# A nanobody against a RelE/ParE family toxin

The starting design is a 113-residue nanobody (VHH) that lies across a mostly helical surface of its target, a type II toxin-antitoxin system RelE/ParE family toxin from an unclassified Symploca. All structures and binding effects described here are computed, not measured.

Target sequence: MQFSLKYAPSFQASLDKLSKSQRFKKNLSDKKALQEKVKEILKEIVEDPFFLNSSVSSEPEPLPKKLKLPSSLEFRKIRFKIGKGESGQVRIVYLVNRDEYKVHLLFIFNHEQYEKRPPDDYIKVLIQDTLEEE

Starting nanobody: DVQLVESGGGLVQPGGSLRLSCAASESGFSDYFMAWYRQGPGEQRELVAVITSRNRQIYADSVKGRFTISRDNAKNMVYLLMSNLRPEDTAVYYCNRFPDEPWGQGTQVTVSS

Folding the sequences together gives this model.
Amino acid sequence: MQFSLKYAPSFQASLDKLSKSQRFKKNLSDKKALQEKVKEILKEIVEDPFFLNSSVSSEPEPLPKKLKLPSSLEFRKIRFKIGKGESGQVRIVYLVNRDEYKVHLLFIFNHEQYEKRPPDDYIKVLIQDTLEEE
Amino acid sequence: DVQLVESGGGLVQPGGSLRLSCAASESGFSDYFMAWYRQGPGEQRELVAVITSRNRQIYADSVKGRFTISRDNAKNMVYLLMSNLRPEDTAVYYCNRFPDEPWGQGTQVTVSS
């Protein structure tokens, strides 16, 4: 069963910001590698958003405190690396809706921007904004 | 690099109103969440309001019902309409992309008796 892929505006904005960051703007080889790796992940995620039989690292991501989701929704994080150094460590956070067969891409960042992830109050707003699109 | 310019602050009496403006100079503005923060004397900076890319508004409890955040994506502008101002609203107000830390000088709002 193939999932439909939804891009939160925050994903587009965060990918643009990452691509234009000091880490990638002067390193065109790594910038291209980033773009190609994201394309690979997006092709695979619609076939299997859990990456159960994949070399791609994906795992459940803890929810912000006091945020509850229906059991059909799962918050997840993908990790991959581009080039050398911690600033090449890139992460994607996303939601999987098992009932509607939807994947919501939420945010992409590197370890230099956030040690673990964006602040919880941002993640809460982002998830709420995504779910209340109706 | 992102440039954000806050303006519209000033001196106002309790119960008065002000409208703050934030001009952004970047492409893709409509895709960003935008926020207003404030920092009062001797206090830590606090989040005041957020407007999402889908125009959802979220407010701190202390300003809910009194402040209104809005945006004009065609002009790359964010606004904060502050009504029924109180002395405790006295602060330097900053805007930035949410959740980024504010970088600008901000705009001073003083609500004096």

Numbering is sequential along each chain, with no antibody scheme. Nanobody F33 and F98 cover a largely hydrophobic patch around target Y122 and V125, and P99 rests beside them on target P119 and Y122. In CDR2, T52, R54 and R56 meet an acidic stretch formed by target D129, E132 and E133. Nanobody D31, Y32 and S53 touch the helix bearing target P9 and A13, whose K17 pairs with nanobody D100 but also lies near the positive R97.

Each variant is made from and compared with the parent sequence, meaning the best design so far.

## F to A at position 33, P to S at position 99

Against the parent sequence, this pair is computed to be strongly negative for binding, and no reliable pose emerges. Alanine probably cannot replace F33 against target Y122, V125, L126 and D129, and serine gives up the proline ring, but their effects cannot be separated.

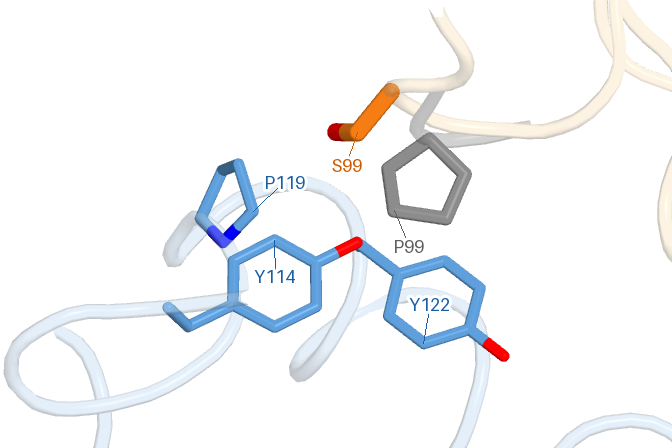
P to S at position 99, laid onto the parent's pose near target Y114, P119 and Y122, with the old side chain gray, the new one orange and target residues blue. The close-ups each come from a single predicted structure, whose polar contacts are dashed; the text counts only contacts that most of the models share.

## R to N at position 56

The N56 variant is a weaker predicted binder, with an uncertain pose. R56 forms salt bridges with target D129 and E132, and asparagine presumably lacks both the reach and the charge to stand in.

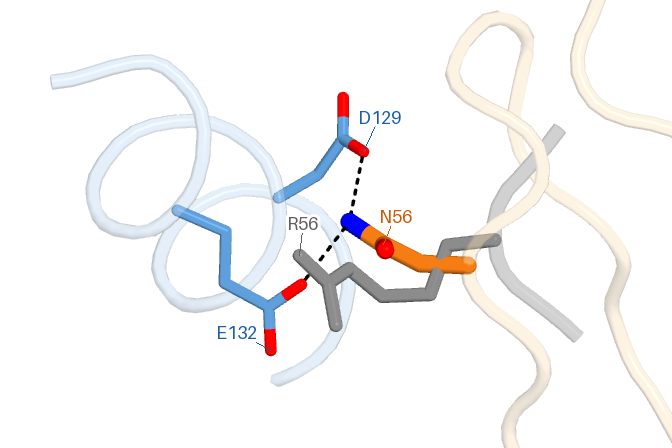
R to N at position 56, with target D129 and E132.

## R to F at position 54

Following this substitution, the modelled complex is much less stable and cannot be placed reliably. R54 lies against target D129 and pairs with E133. A neutral ring seems a poor partner for these carboxylates.

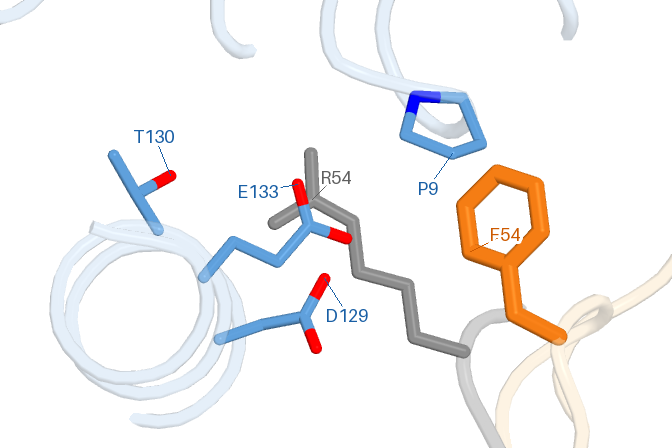
R to F at position 54, with target P9, D129 and E133.

## D to G at position 31, F to H at position 33

Together these are computed to be negative for binding, and the pose is unresolved. Glycine removes the side chain resting on target P9, while histidine brings polarity to the hydrophobic patch. Either could be responsible.

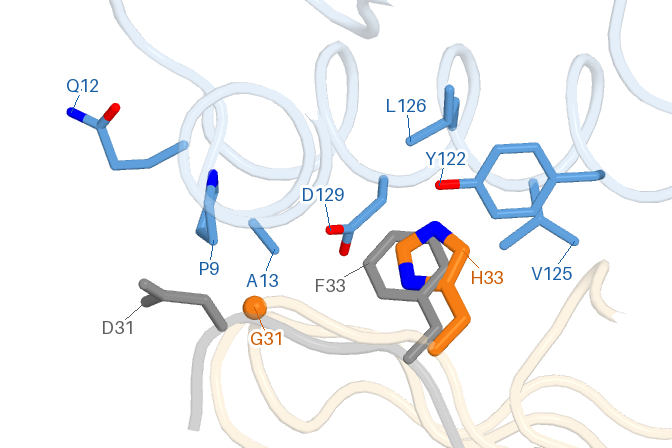
D to G at position 31 and F to H at position 33, with target P9, Y122, V125 and L126.

## P to G at position 99

The G99 variant is a much weaker predicted binder, with no dependable placement. Proline sits against target P119 and Y122 and restricts the CDR3 backbone, so glycine probably costs both packing and loop shape.

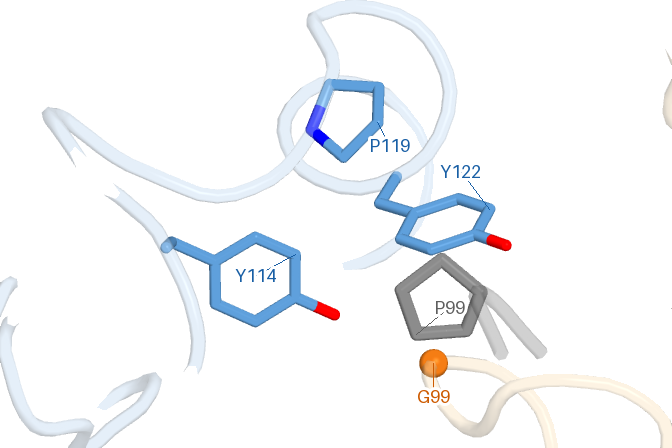
P to G at position 99, with target Y114, P119 and Y122.

## F to V at position 33, R to V at position 56

With both valines, the modelled complex is far less stable and its geometry unclear. The pair shrinks a hydrophobic contact and removes the charge facing target D129 and E132. Since R56 has already proved sensitive, position 33 need not be at fault.

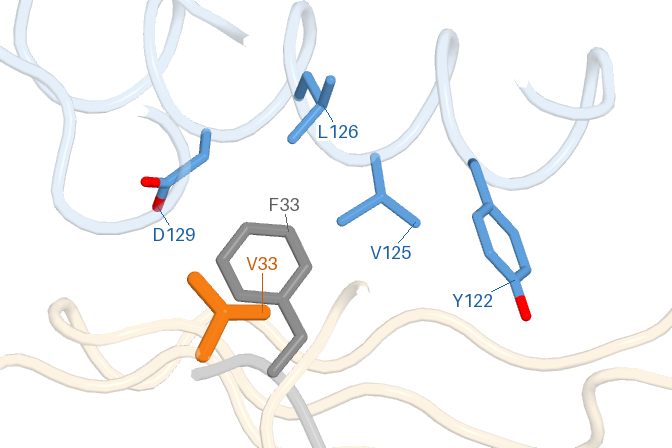
F to V at position 33, with target Y122, V125, L126 and D129.

## D to L at position 31

Leucine here is computed to be positive for binding, and it joins the parent sequence. D31 packs on target P9, whereas L31 only brushes P9, S10, Q12 and A13. Such light contact explains little, though a nonpolar side chain may suit proline and alanine better than a carboxylate does.

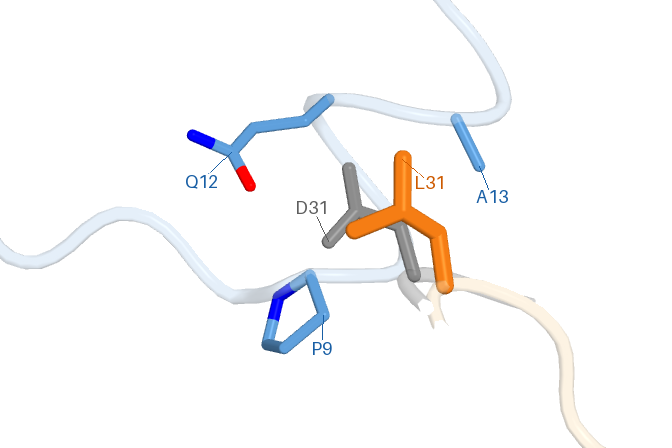
D to L at position 31, with target P9, Q12 and A13.

## R to E at position 97, P to F at position 99

This variant is a far weaker predicted binder, without a trustworthy pose. Glutamate should in principle suit target K17 better than arginine does. Any such benefit may be swamped by putting a bulky ring in place of P99.

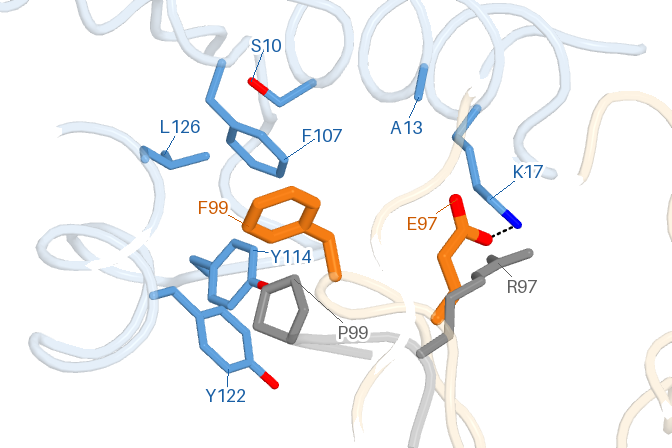
R to E at position 97 and P to F at position 99, with target K17, Y114 and Y122.

## F to L at position 33, P to R at position 99

Following these substitutions, the predicted complex is less stable. L33 keeps target V125 and L126 but loses Y122 and D129. R99 retains the proline's partners and adds a salt bridge to target D121, yet the pair still falls short.

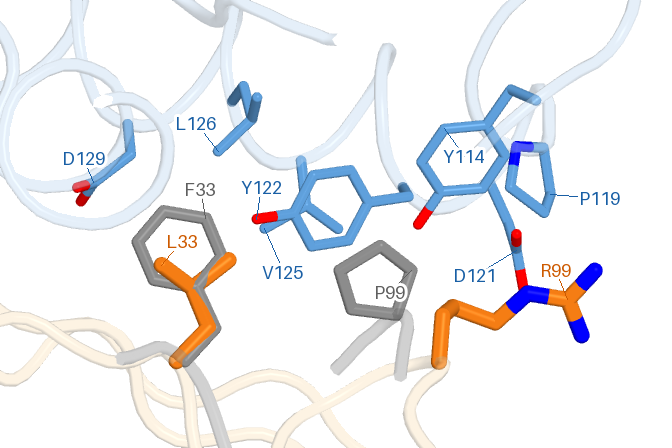
F to L at position 33 and P to R at position 99, with target D121, Y122, V125 and L126.

## S to G at position 53

Glycine is computed to be negative for binding. S53 rests on target P9, while G53 has no consistent contact, which may account for the loss.

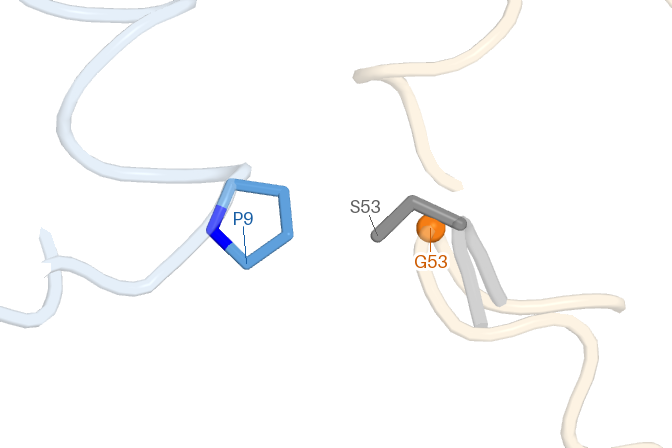
S to G at position 53, with target P9.

## T to R at position 52

The R52 variant is a much weaker predicted binder, and its position on the target is undefined. T52 sits against target D129 and hydrogen-bonds to it. Arginine has a complementary charge but is probably too long for this close contact.

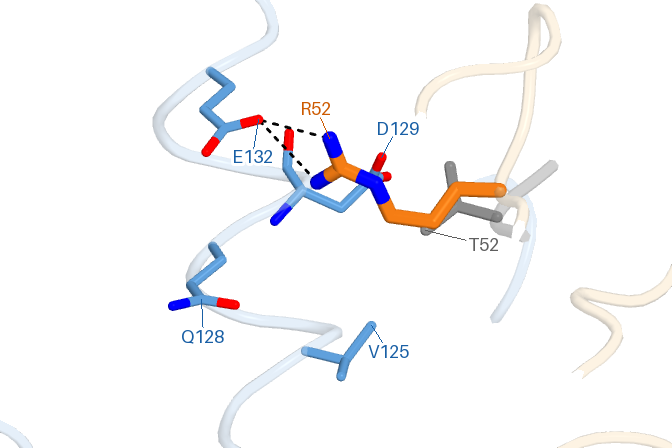
T to R at position 52, with target V125, D129 and E132.

## R to L at position 97

With leucine, the modelled complex is about equally stable, and the parent sequence keeps R97. The like-charge encounter with target K17 disappears, but L97 finds no lasting contact. Either the repulsion is mild or losing the arginine's packing offsets the relief.

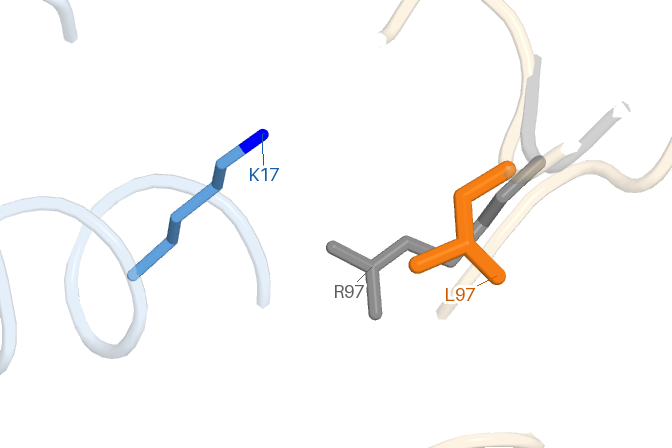
R to L at position 97, with target K17.

## F to I at position 33, F to D at position 98

This pair is computed to be positive for binding, and both substitutions are carried forward. I33 holds target V125 and L126 while releasing Y122 and D129. D98 trades the ring's packing on target D121, Y122 and V125 for a salt bridge to K17 and a hydrogen bond to Y122.

Nanobody P99 also gains target Y114, and D100 reaches Q113. CDR3 appears to settle into a more polar fit, although neither substitution can take the credit alone.

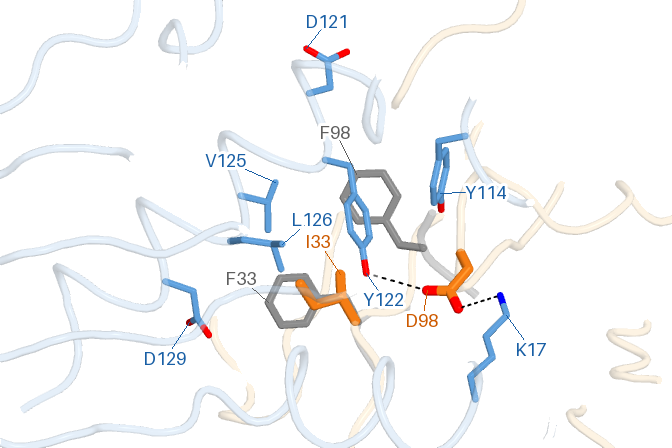
F to I at position 33 and F to D at position 98, with target K17, Y122, V125 and L126.

## S to G at position 53, alongside I33 and D98

In this background the G53 variant is a stronger predicted binder, and it becomes the parent sequence. Glycine only grazes target P9, but nanobody I33 gains Y122, while L31 loses A13 and I58 loses V125. The substitution that hurt earlier may now allow a useful shift in seating, though these exchanges do not clearly explain the gain.

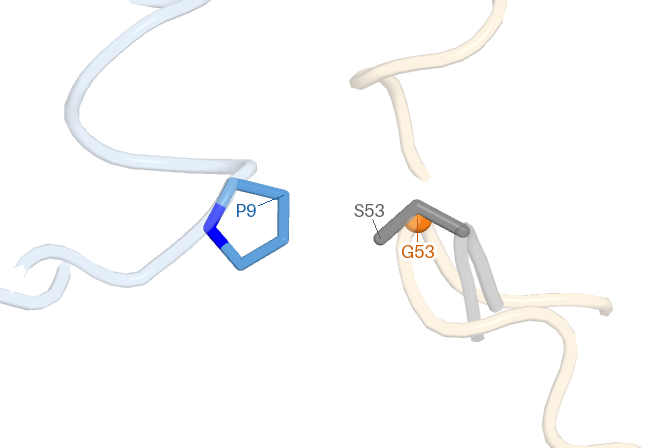
S to G at position 53 in the later background, with target P9.

## L to W at position 31, P to Y at position 99

Following these substitutions, the predicted complex is much less stable, with no convincing pose. Large aromatics replace L31 on target P9 and P99 on Y114, P119 and Y122. Crowding at either site is plausible.

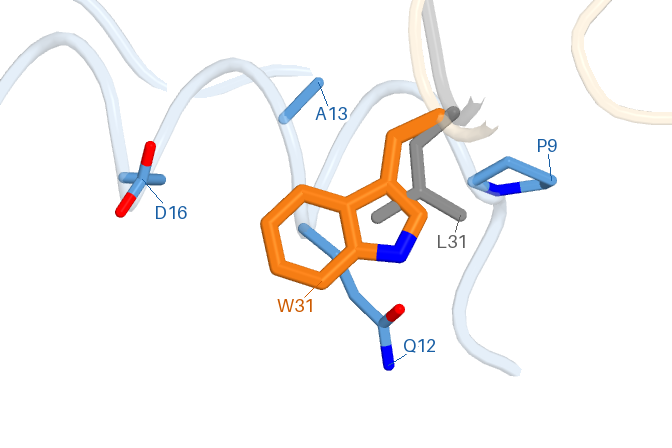
L to W at position 31, with target P9, Q12 and A13.

## L to M at position 31, D to F at position 98

The pair is computed to be strongly negative for binding. M31 only skims target P9 and its neighbors. F98 recovers its original packing but forfeits the bonds to target K17 and Y122. Nanobody I58 regains V125, while I33 loses V125 and L126, and R56 loses its salt bridge to D129. This fits an important role for D98, although methionine may contribute to the loss.

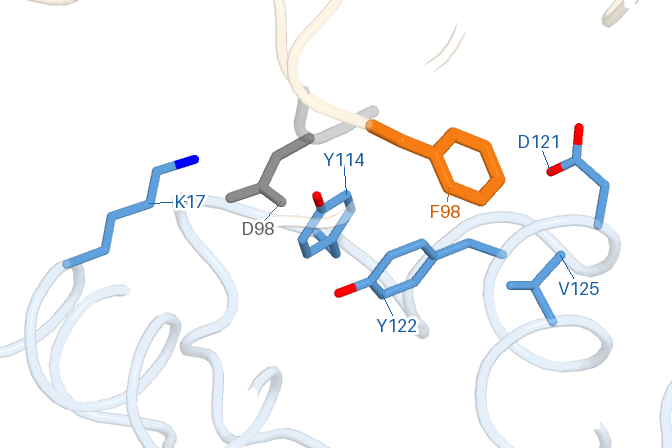
D to F at position 98, with target K17, D121, Y122 and V125.

## R to L at position 54

The L54 variant is a far weaker predicted binder. Leucine preserves the arginine's packing on target P9, D129 and E133, and nanobody I58 picks up V125, but the salt bridges to D129 and E133 vanish. Together with the phenylalanine result, this points to charge as what matters here.

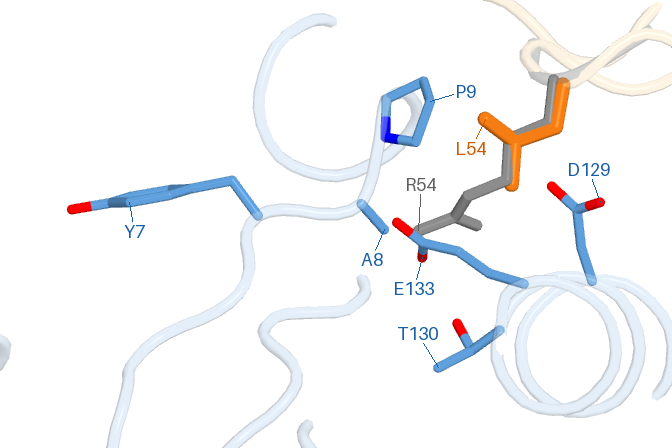
R to L at position 54, with target P9, D129 and E133.

## The resulting design

The best design carries D to L at position 31, F to I at position 33, S to G at position 53 and F to D at position 98. It is predicted to bind far better than the start, with a confidently modelled interface.

Final nanobody: DVQLVESGGGLVQPGGSLRLSCAASESGFSLYIMAWYRQGPGEQRELVAVITGRNRQIYADSVKGRFTISRDNAKNMVYLLMSNLRPEDTAVYYCNRDPDEPWGQGTQVTVSS

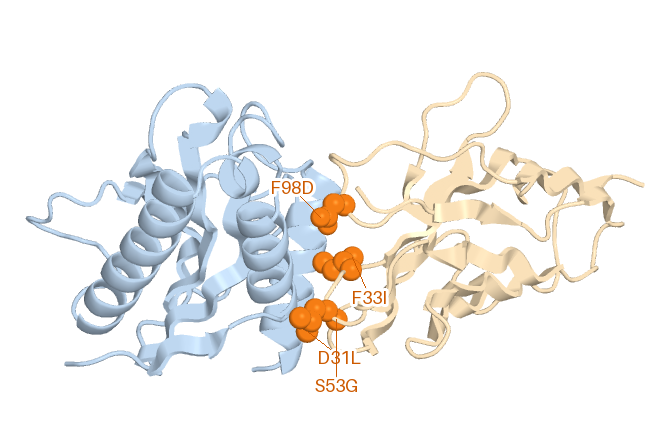
The final complex, with the target pale blue, the nanobody pale orange and the side chains that differ from the start as orange spheres.

## What this target wants

The predictions favor charge complementarity on either side of a hydrophobic center. Target D129, E132 and E133 call for arginines at nanobody positions 54 and 56, with a small hydrogen-bonding residue, threonine, at 52. Target K17 draws the acidic D98, D100 and E101 of CDR3, and D100 also hydrogen-bonds to target Q113 and Y114.

In the center, isoleucine at 33, adopted together with D98, covers target Y122, V125 and L126, while proline at 99 fits against Y114, P119 and Y122. Leucine is favored over aspartate at 31, beside target P9. Glycine at 53 helps only in the background containing I33 and D98, and position 97 accepts arginine or leucine about equally.

The predictions argue against neutralizing R54 or R56, putting a long side chain at 52, or replacing P99, since every variant that changes the proline fares worse. Restoring the ring at 98 and enlarging 31 also look risky, though both were tried only in combination with another substitution.